# Designing a minibinder against PilT

The target is the twitching motility protein PilT from Clostridia, possibly a single domain of it.

Target sequence: MIRLIYGKKGSGKSKRLLDMANAEVENATGDIVYIDDNNRCIYDLNHKIRFINTADYEIDNADKLYGFICGILSENFDISSIYIDGLKKLISKEDKELEELLERLDKQFSDIDAYIVLSGGEKAPAFLEKYMN

The starting binder is a helical protein of 91 residues: SDEELVKLLLRLFRRYEKRVKRSLEEIVEDDDLDDEDRAELIEMMLGMMFGIFILKVEQSEELDEDSIEELLNEAYRRALEEAMEYLRERR

Modelled complex:
């Protein structure tokens, strides 16, 4: 199930995601994966969390990211939660591309708690509302 | 070091990109996939191969060039199997 952390750039979303992932370690029923496009958070992450930097693998578009996540899930069936930051840089240009990616990922996350950071304007586009609590 | 490892991985990834494209052409037997859908599938396969690969590397105790290439080849075979299943289900 996907849950979005949506807000303006600089509103503390990355710190919220980091804090949520670290807090999950105490109650985790499976493996925790944290995906970002840089290494700024790596020293603040609990060492039990698997950190992946998408820039190291040239994951630079939505189709590659979707395949990448599918590959991770197919190799490790014990993943219970995924935390994703830096997604907007991969899918920069159109809301339709983002909408399609989220729909495809939602199918893959039926048994996984997925938390995704998205930056945007004051009001989230309507298609995001089903992922917001 | 880590920079040299990344450069090695990028060289190997580009070689496997060609391999993925060739394999997809062999799987798609004059199918109804247009150029856009074909490009999408290629990108998905490359991403999938990398996702499988990174997890296999983290389980490995050895990271020399021969072992890295073996792990990439295993990731490629798994990604190829998943692509074949995806196409089969669309029929």
């Amino acid at each position: 199930m996907i849950r979005l952390i949506y807000g303006k750039k600089g509103s503390g979303k990355s710190k919220r995601l980091l804090d949520m992932a670290n807090a999950e370690v105490e109650n985790a029923t499976g493996d925790i994966v944290y995906i970002d496009d840089n290494n700024r958070c790596i020293y603040d992450l609990n060492h039990k969390i698997r950190f992946i930097n998408t820039a190291d693998y040239e994951i630079d578009n939505a189709d590659k990211l979707y395949g990448f996540i599918c590959g991770i899930l197919s190799e490790n069936f014990d993943i219970s939660s995924i935390y994703i930051d830096g997604l907007k840089k991969l899918i920069s240009k159109e809301d339709k591309e983002l909408e399609e990616l989220l729909e495809r990922l939602d199918k893959q996350f039926s048994d996984i708690d997925a938390y995704i950071v998205l930056s945007g304007g004051e009001k989230a586009p309507a298609f995001l509302e089903k992922y917001m609590n | 070091s880590d920079e040299e490892l990344v450069k090695l991985l990028l060289r190997l990834f580009r070689r496997y990109e060609k391999r993925v494209k060739r394999s997809l052409e062999e799987i798609v037997e004059d199918d109804d996939l247009d150029d856009e859908d074909r490009a999408e599938l290629i990108e998905m396969m490359l991403g999938m191969m990398f996702g499988i690969f990174i997890l296999k590397v983290e389980q490995s105790e050895e990271l020399d060039e021969d072992s890295i290439e073996e792990l990439l080849n295993e990731a490629y075979r798994r990604a190829l199997e998943e692509a074949m299943e995806y196409l089969r289900e669309r029929r």

The target's site runs from a strand (Arg50 to Ile52), past Tyr57 and an acidic loop, along a helix (Asp63 to Glu75). All structures and binding effects here are computed; no binder has been made or tested. Each round makes replacements in the parent sequence, the best binder so far.

## Round 1

Are leucine 9 to histidine, phenylalanine 13 to valine and glutamate 58 to glutamine together enhancing, neutral or detrimental for affinity?

Prediction: Enhancing, and this becomes the parent sequence. The first-helix positions previously lack steady contacts; now both pack against target Tyr57, with His9 also hydrogen-bonding to it. Gln58 trades a salt bridge to target Arg50 for a hydrogen bond to the target's Phe51 backbone. Their individual contributions cannot be separated.

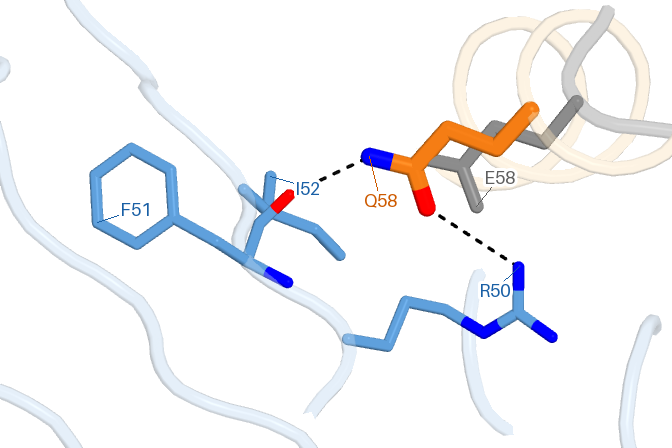
Glutamate 58 to glutamine beside target Arg50, Phe51 and Ile52, with the old side chain gray, the new orange and target residues blue. Dashes in these pictures mark polar contacts in a single prediction; the discussion ignores those that don't recur across predictions.

## Round 2

How do glutamate 43 to arginine, phenylalanine 53 to tyrosine and lysine 56 to glutamate affect target engagement?

Prediction: Probably no change, so the parent stays. Arg43 gains a salt bridge to target Asp63, while Glu56 turns one with target Glu75 into a like-charge encounter. These effects may cancel. Tyr53 keeps the packing against target Tyr57.

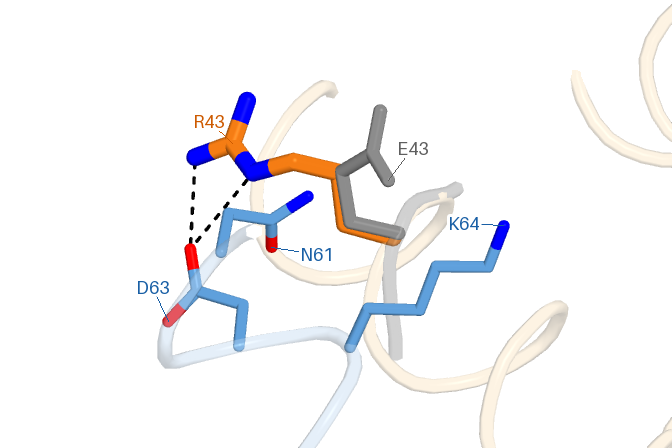
Glutamate 43 to arginine beside target Asn61, Asp63 and Lys64.

## Round 3

True or false: combining glutamate 43 to aspartate, isoleucine 52 to lysine and leucine 55 to histidine strengthens binding.

Prediction: False; binding gets weaker. Lys52 adds a salt bridge to target Glu75, but His55 loses leucine's contact with target Ile72, and Asp43 sits near the target's negative Asp63. The new polar bonds may not repay the lost hydrophobic packing.

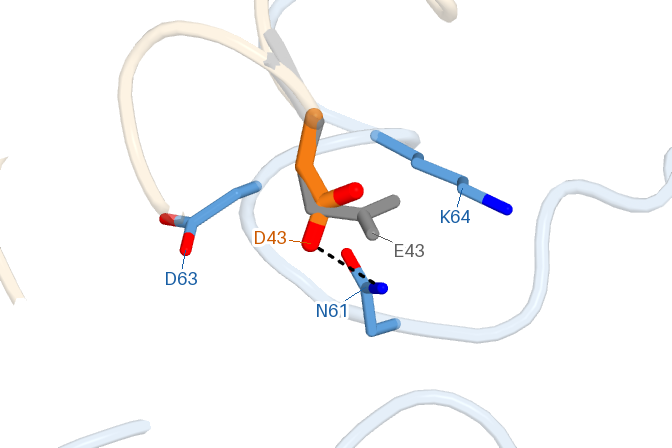
Glutamate 43 to aspartate beside target Asn61, Asp63 and Lys64.

## Round 4

How would you classify the effect of glycine 51 to tyrosine on affinity?

Prediction: Severely detrimental, with no reliable bound arrangement. Gly51, in the binder's second helix, just grazes target Phe68, Gly71 and Ile72. An aromatic ring probably cannot fit where the helices approach so closely.

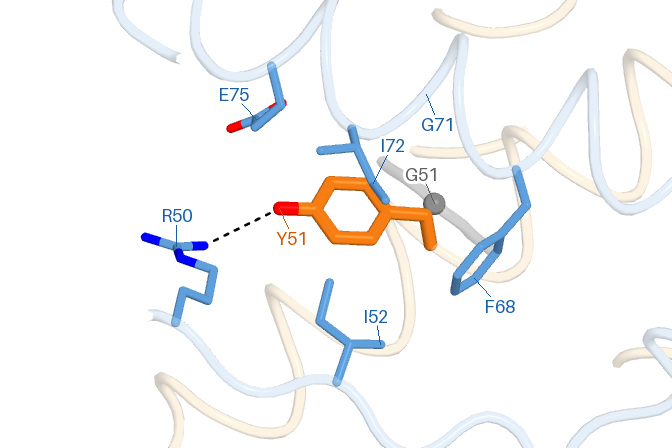
Glycine 51 to tyrosine beside target Phe68, Gly71 and Ile72.

## Round 5

What do methionine 44 to alanine and methionine 48 to leucine do to engagement?

Prediction: Probably strengthen it, and both are carried forward. Ala44 largely gives up packing against target Asp63 and Tyr66. Leu48 shifts its packing from target Gly67 to Cys70 and Gly71, and binder Gly47 gains a backbone hydrogen bond with target Phe68. Shorter side chains may let the helices settle together.

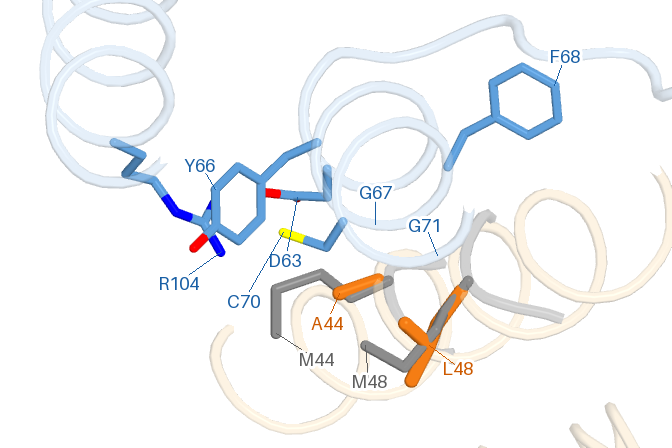
Methionine 44 to alanine and methionine 48 to leucine beside target Asp63, Tyr66, Gly67, Cys70 and Gly71.

## Round 6

True or false: glutamate 17 to phenylalanine, glutamate 40 to lysine and leucine 55 to tyrosine together improve binding.

Prediction: False; it weakens. Lys40 removes a like-charge pairing with target Asp63, and Tyr55 adds hydrogen bonds to target Arg50 and Asn76. However, Phe17 forfeits a salt bridge to target Lys64, and binder Phe50 loses contact with that lysine. Those losses may outweigh the gains.

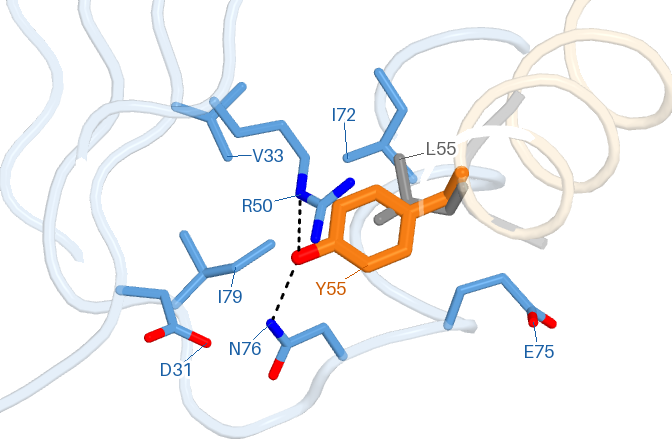
Leucine 55 to tyrosine beside target Arg50, Ile72, Glu75 and Asn76.

## Round 7

Is the combination of glutamate 40 to methionine, phenylalanine 50 to leucine and leucine 55 to isoleucine enhancing, neutral or detrimental?

Prediction: Neutral, leaving the parent in place. Met40 touches target Asp63 without charge repulsion. Leu50 loses target Lys64 and Ile55 loses target Arg50, but packing against the target's Tyr57, Phe68 and Ile72 survives, which may suffice.

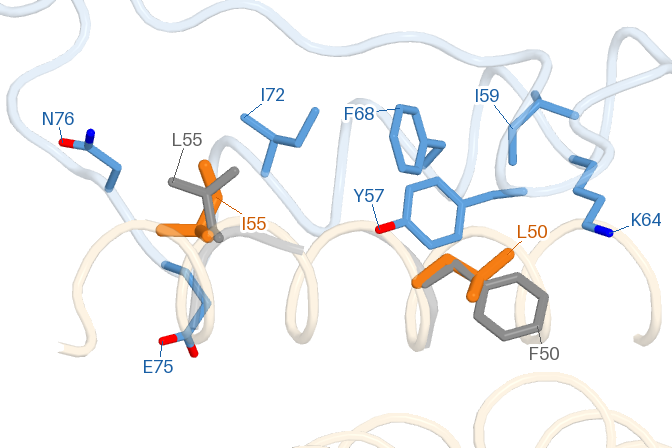
Phenylalanine 50 to leucine and leucine 55 to isoleucine beside target Tyr57, Phe68 and Ile72.

## Round 8

What follows for engagement from glutamate 43 to aspartate with glycine 51 to alanine?

Prediction: Probably no change, and neither is kept. Asp43 retains the hydrogen bond to target Asn61. Ala51 packs against target Phe68, Gly71 and Ile72, although binder Gly47 loses its backbone bond. A methyl group apparently fits here.

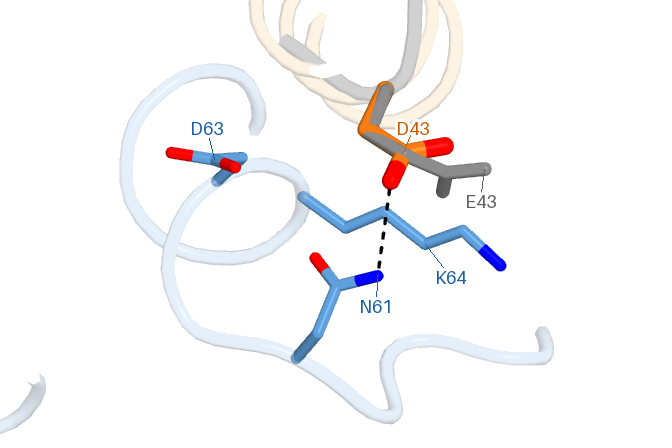
Glutamate 43 to aspartate beside target Asn61, Asp63 and Lys64.

## Round 9

True or false: valine 20 to phenylalanine strengthens binding.

Prediction: True, binding improves, giving a new parent sequence. Neither side chain steadily touches the target, but binder Arg14 gains a hydrogen bond to the target's Asp56 backbone and a salt bridge to its Glu58. The ring may reposition the first helix indirectly.

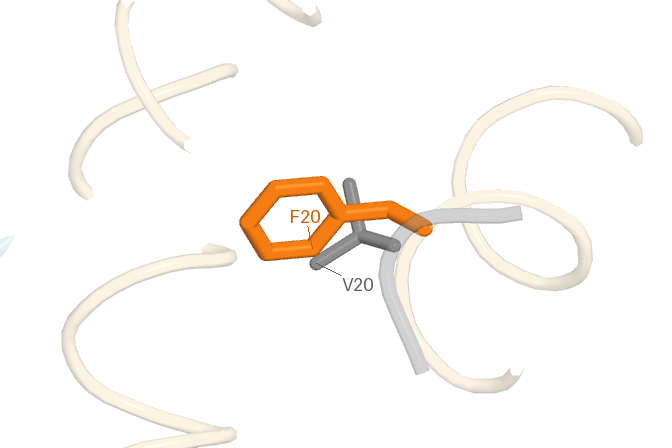
Valine 20 to phenylalanine, with no target residue close enough to draw.

## Round 10

Which class fits glutamate 43 to glutamine, phenylalanine 53 to valine and leucine 55 to methionine together: enhancing, neutral or detrimental?

Prediction: Detrimental. All three keep their main target partners: Asn61, Tyr57 and Ile72, respectively. Yet binder His9 and Arg14 lose their hydrogen bonds to target Tyr57 and Asp56, suggesting a disturbed first helix.

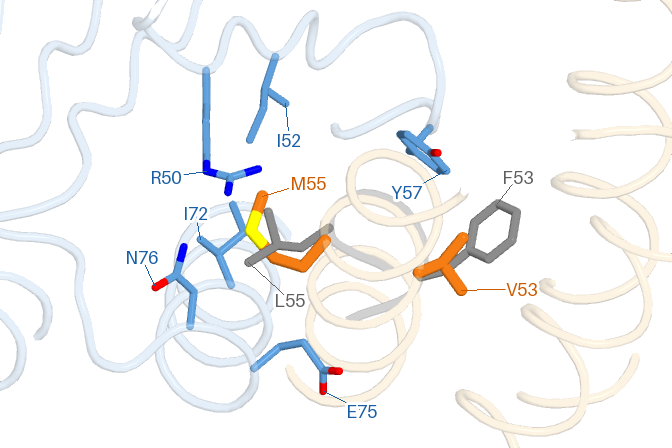
Phenylalanine 53 to valine and leucine 55 to methionine beside target Tyr57, Ile72 and Glu75.

## Round 11

How does engagement respond to arginine 14 to lysine, lysine 21 to arginine and alanine 75 to glycine?

Prediction: It probably weakens. Lys14 keeps the charge but loses arginine's bonds to target Asp56 and Glu58. Arg21 approaches the target's positive Lys64, and Gly75, without steady target contacts, may loosen the binder's third helix. Any of these could contribute.

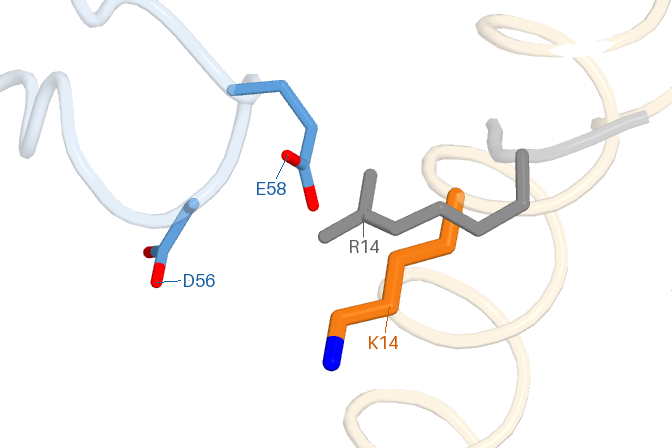
Arginine 14 to lysine beside target Asp56 and Glu58.

## Round 12

True or false: aspartate 30 to glycine with isoleucine 54 to glutamate strengthens binding.

Prediction: False; binding is essentially unchanged, and the parent stays. Position 30 has no steady contact either way. Glu54 preserves packing against target Ile52, Tyr57 and Phe68 and adds a hydrogen bond to Tyr57, perhaps offsetting the cost of placing a charge there.

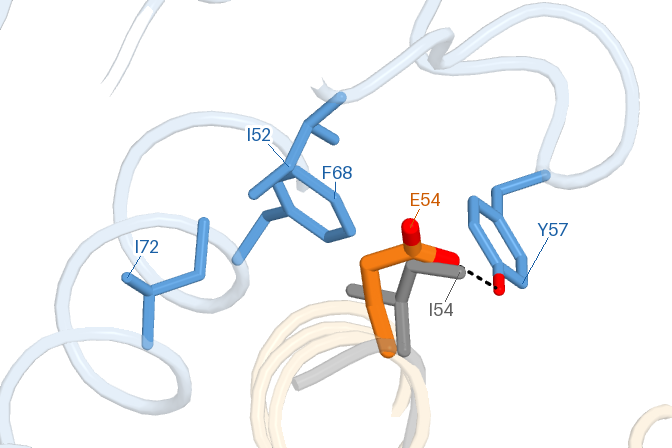
Isoleucine 54 to glutamate beside target Ile52, Tyr57 and Phe68.

## Round 13

Do leucine 10 to lysine, phenylalanine 53 to valine and leucine 55 to methionine enhance affinity, leave it alone or reduce it?

Prediction: They reduce it. Lys10 replaces packing with a salt bridge to target Asp56, but binder Arg14 loses its hydrogen bond there. Val53 loses target Tyr57, and Met55 loses target Asn76. Round 10 shares this last pair of replacements, making the pair suspect.

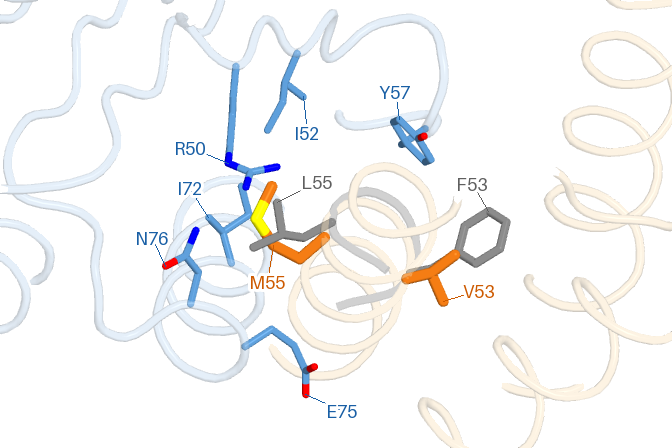
Phenylalanine 53 to valine and leucine 55 to methionine beside target Tyr57, Ile72 and Asn76.

## Round 14

What consequence do glutamate 43 to glutamine and arginine 78 to lysine have for engagement?

Prediction: Probably none, so neither is retained. Gln43 still hydrogen-bonds to target Asn61 and sheds the charge near target Asp60. Lys78 keeps the salt bridge to target Glu75 but loses the hydrogen bond to target Ser74. This suggests Gln43 is not the main problem in round 10.

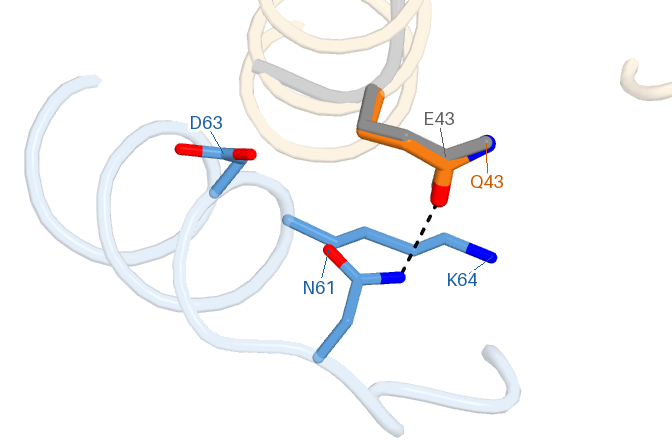
Glutamate 43 to glutamine beside target Asn61, Asp63 and Lys64.

## Round 15

True or false: glutamate 43 to methionine, glycine 51 to tyrosine and phenylalanine 53 to tyrosine jointly strengthen binding.

Prediction: False; binding gets far weaker, and no dependable complex emerges. Met43 is ill suited to glutamate's hydrogen bond with target Asn61, while Tyr53 is tolerated in round 2. Crowding by Tyr51 is the likeliest cause, given its effect alone in round 4.

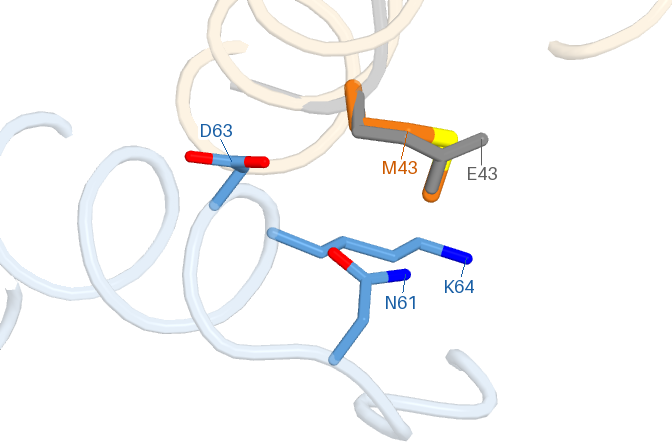
Glutamate 43 to methionine, overlaid on the parent's pose, beside target Asn61, Asp63 and Lys64.

## Round 16

Are glutamate 43 to valine, glycine 51 to alanine and lysine 56 to glutamine together enhancing, neutral or detrimental?

Prediction: Severely detrimental, with the binder's placement uncertain. Valine's side chain cannot hydrogen-bond to target Asn61, and Gln56 cannot form a salt bridge with target Glu75. Still, earlier rounds tolerate Ala51 and the loss of that bridge, so the cause remains unresolved.

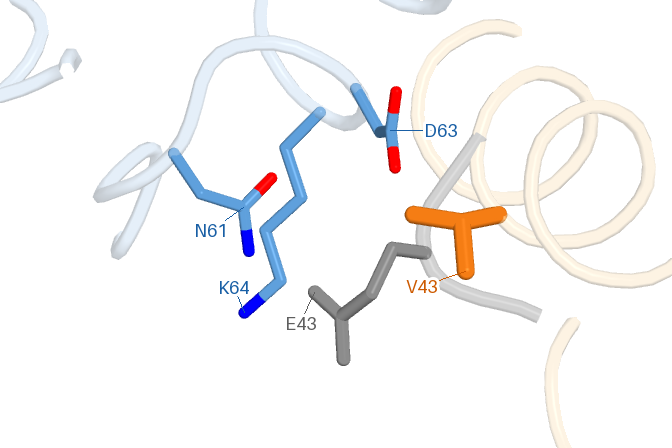
Glutamate 43 to valine beside target Asn61, Asp63 and Lys64.

## What the predictions favor

The best design carries the replacements from rounds 1, 5 and 9. It is predicted to bind far better than the start, with a confidently modelled interface.

Final sequence: SDEELVKLHLRLVRRYEKRFKRSLEEIVEDDDLDDEDRAELIEAMLGLMFGIFILKVQQSEELDEDSIEELLNEAYRRALEEAMEYLRERR

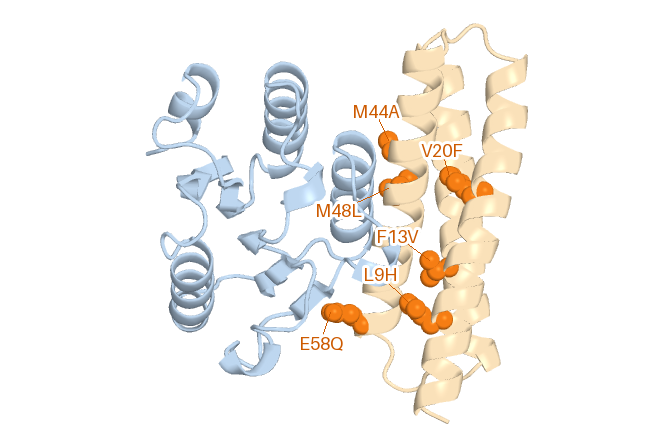
The final complex, target pale blue and binder pale orange, with side chains that differ from the start as orange spheres.

The predictions favor a close fit against the target's Gly67 to Ile72 stretch: small binder residues at 44, 47 and 51, flanked by hydrophobic Leu48, Ile52 and Leu55. Binder His9, Val13, Phe50, Phe53 and Ile54 surround target Tyr57, with Phe20 helping indirectly. At the edges, the binder's Arg14 pairs with target Asp56 and Glu58, its Gln58 with the Phe51 backbone, and its Lys56 and Arg78 with Glu75. Binder position 43 tolerates several polar side chains near target Asn61.

Above all, the predictions argue against tyrosine at binder position 51. With less certainty, they disfavor shortening Arg14, pairing Val53 with Met55, and putting polar residues at 52 and 55.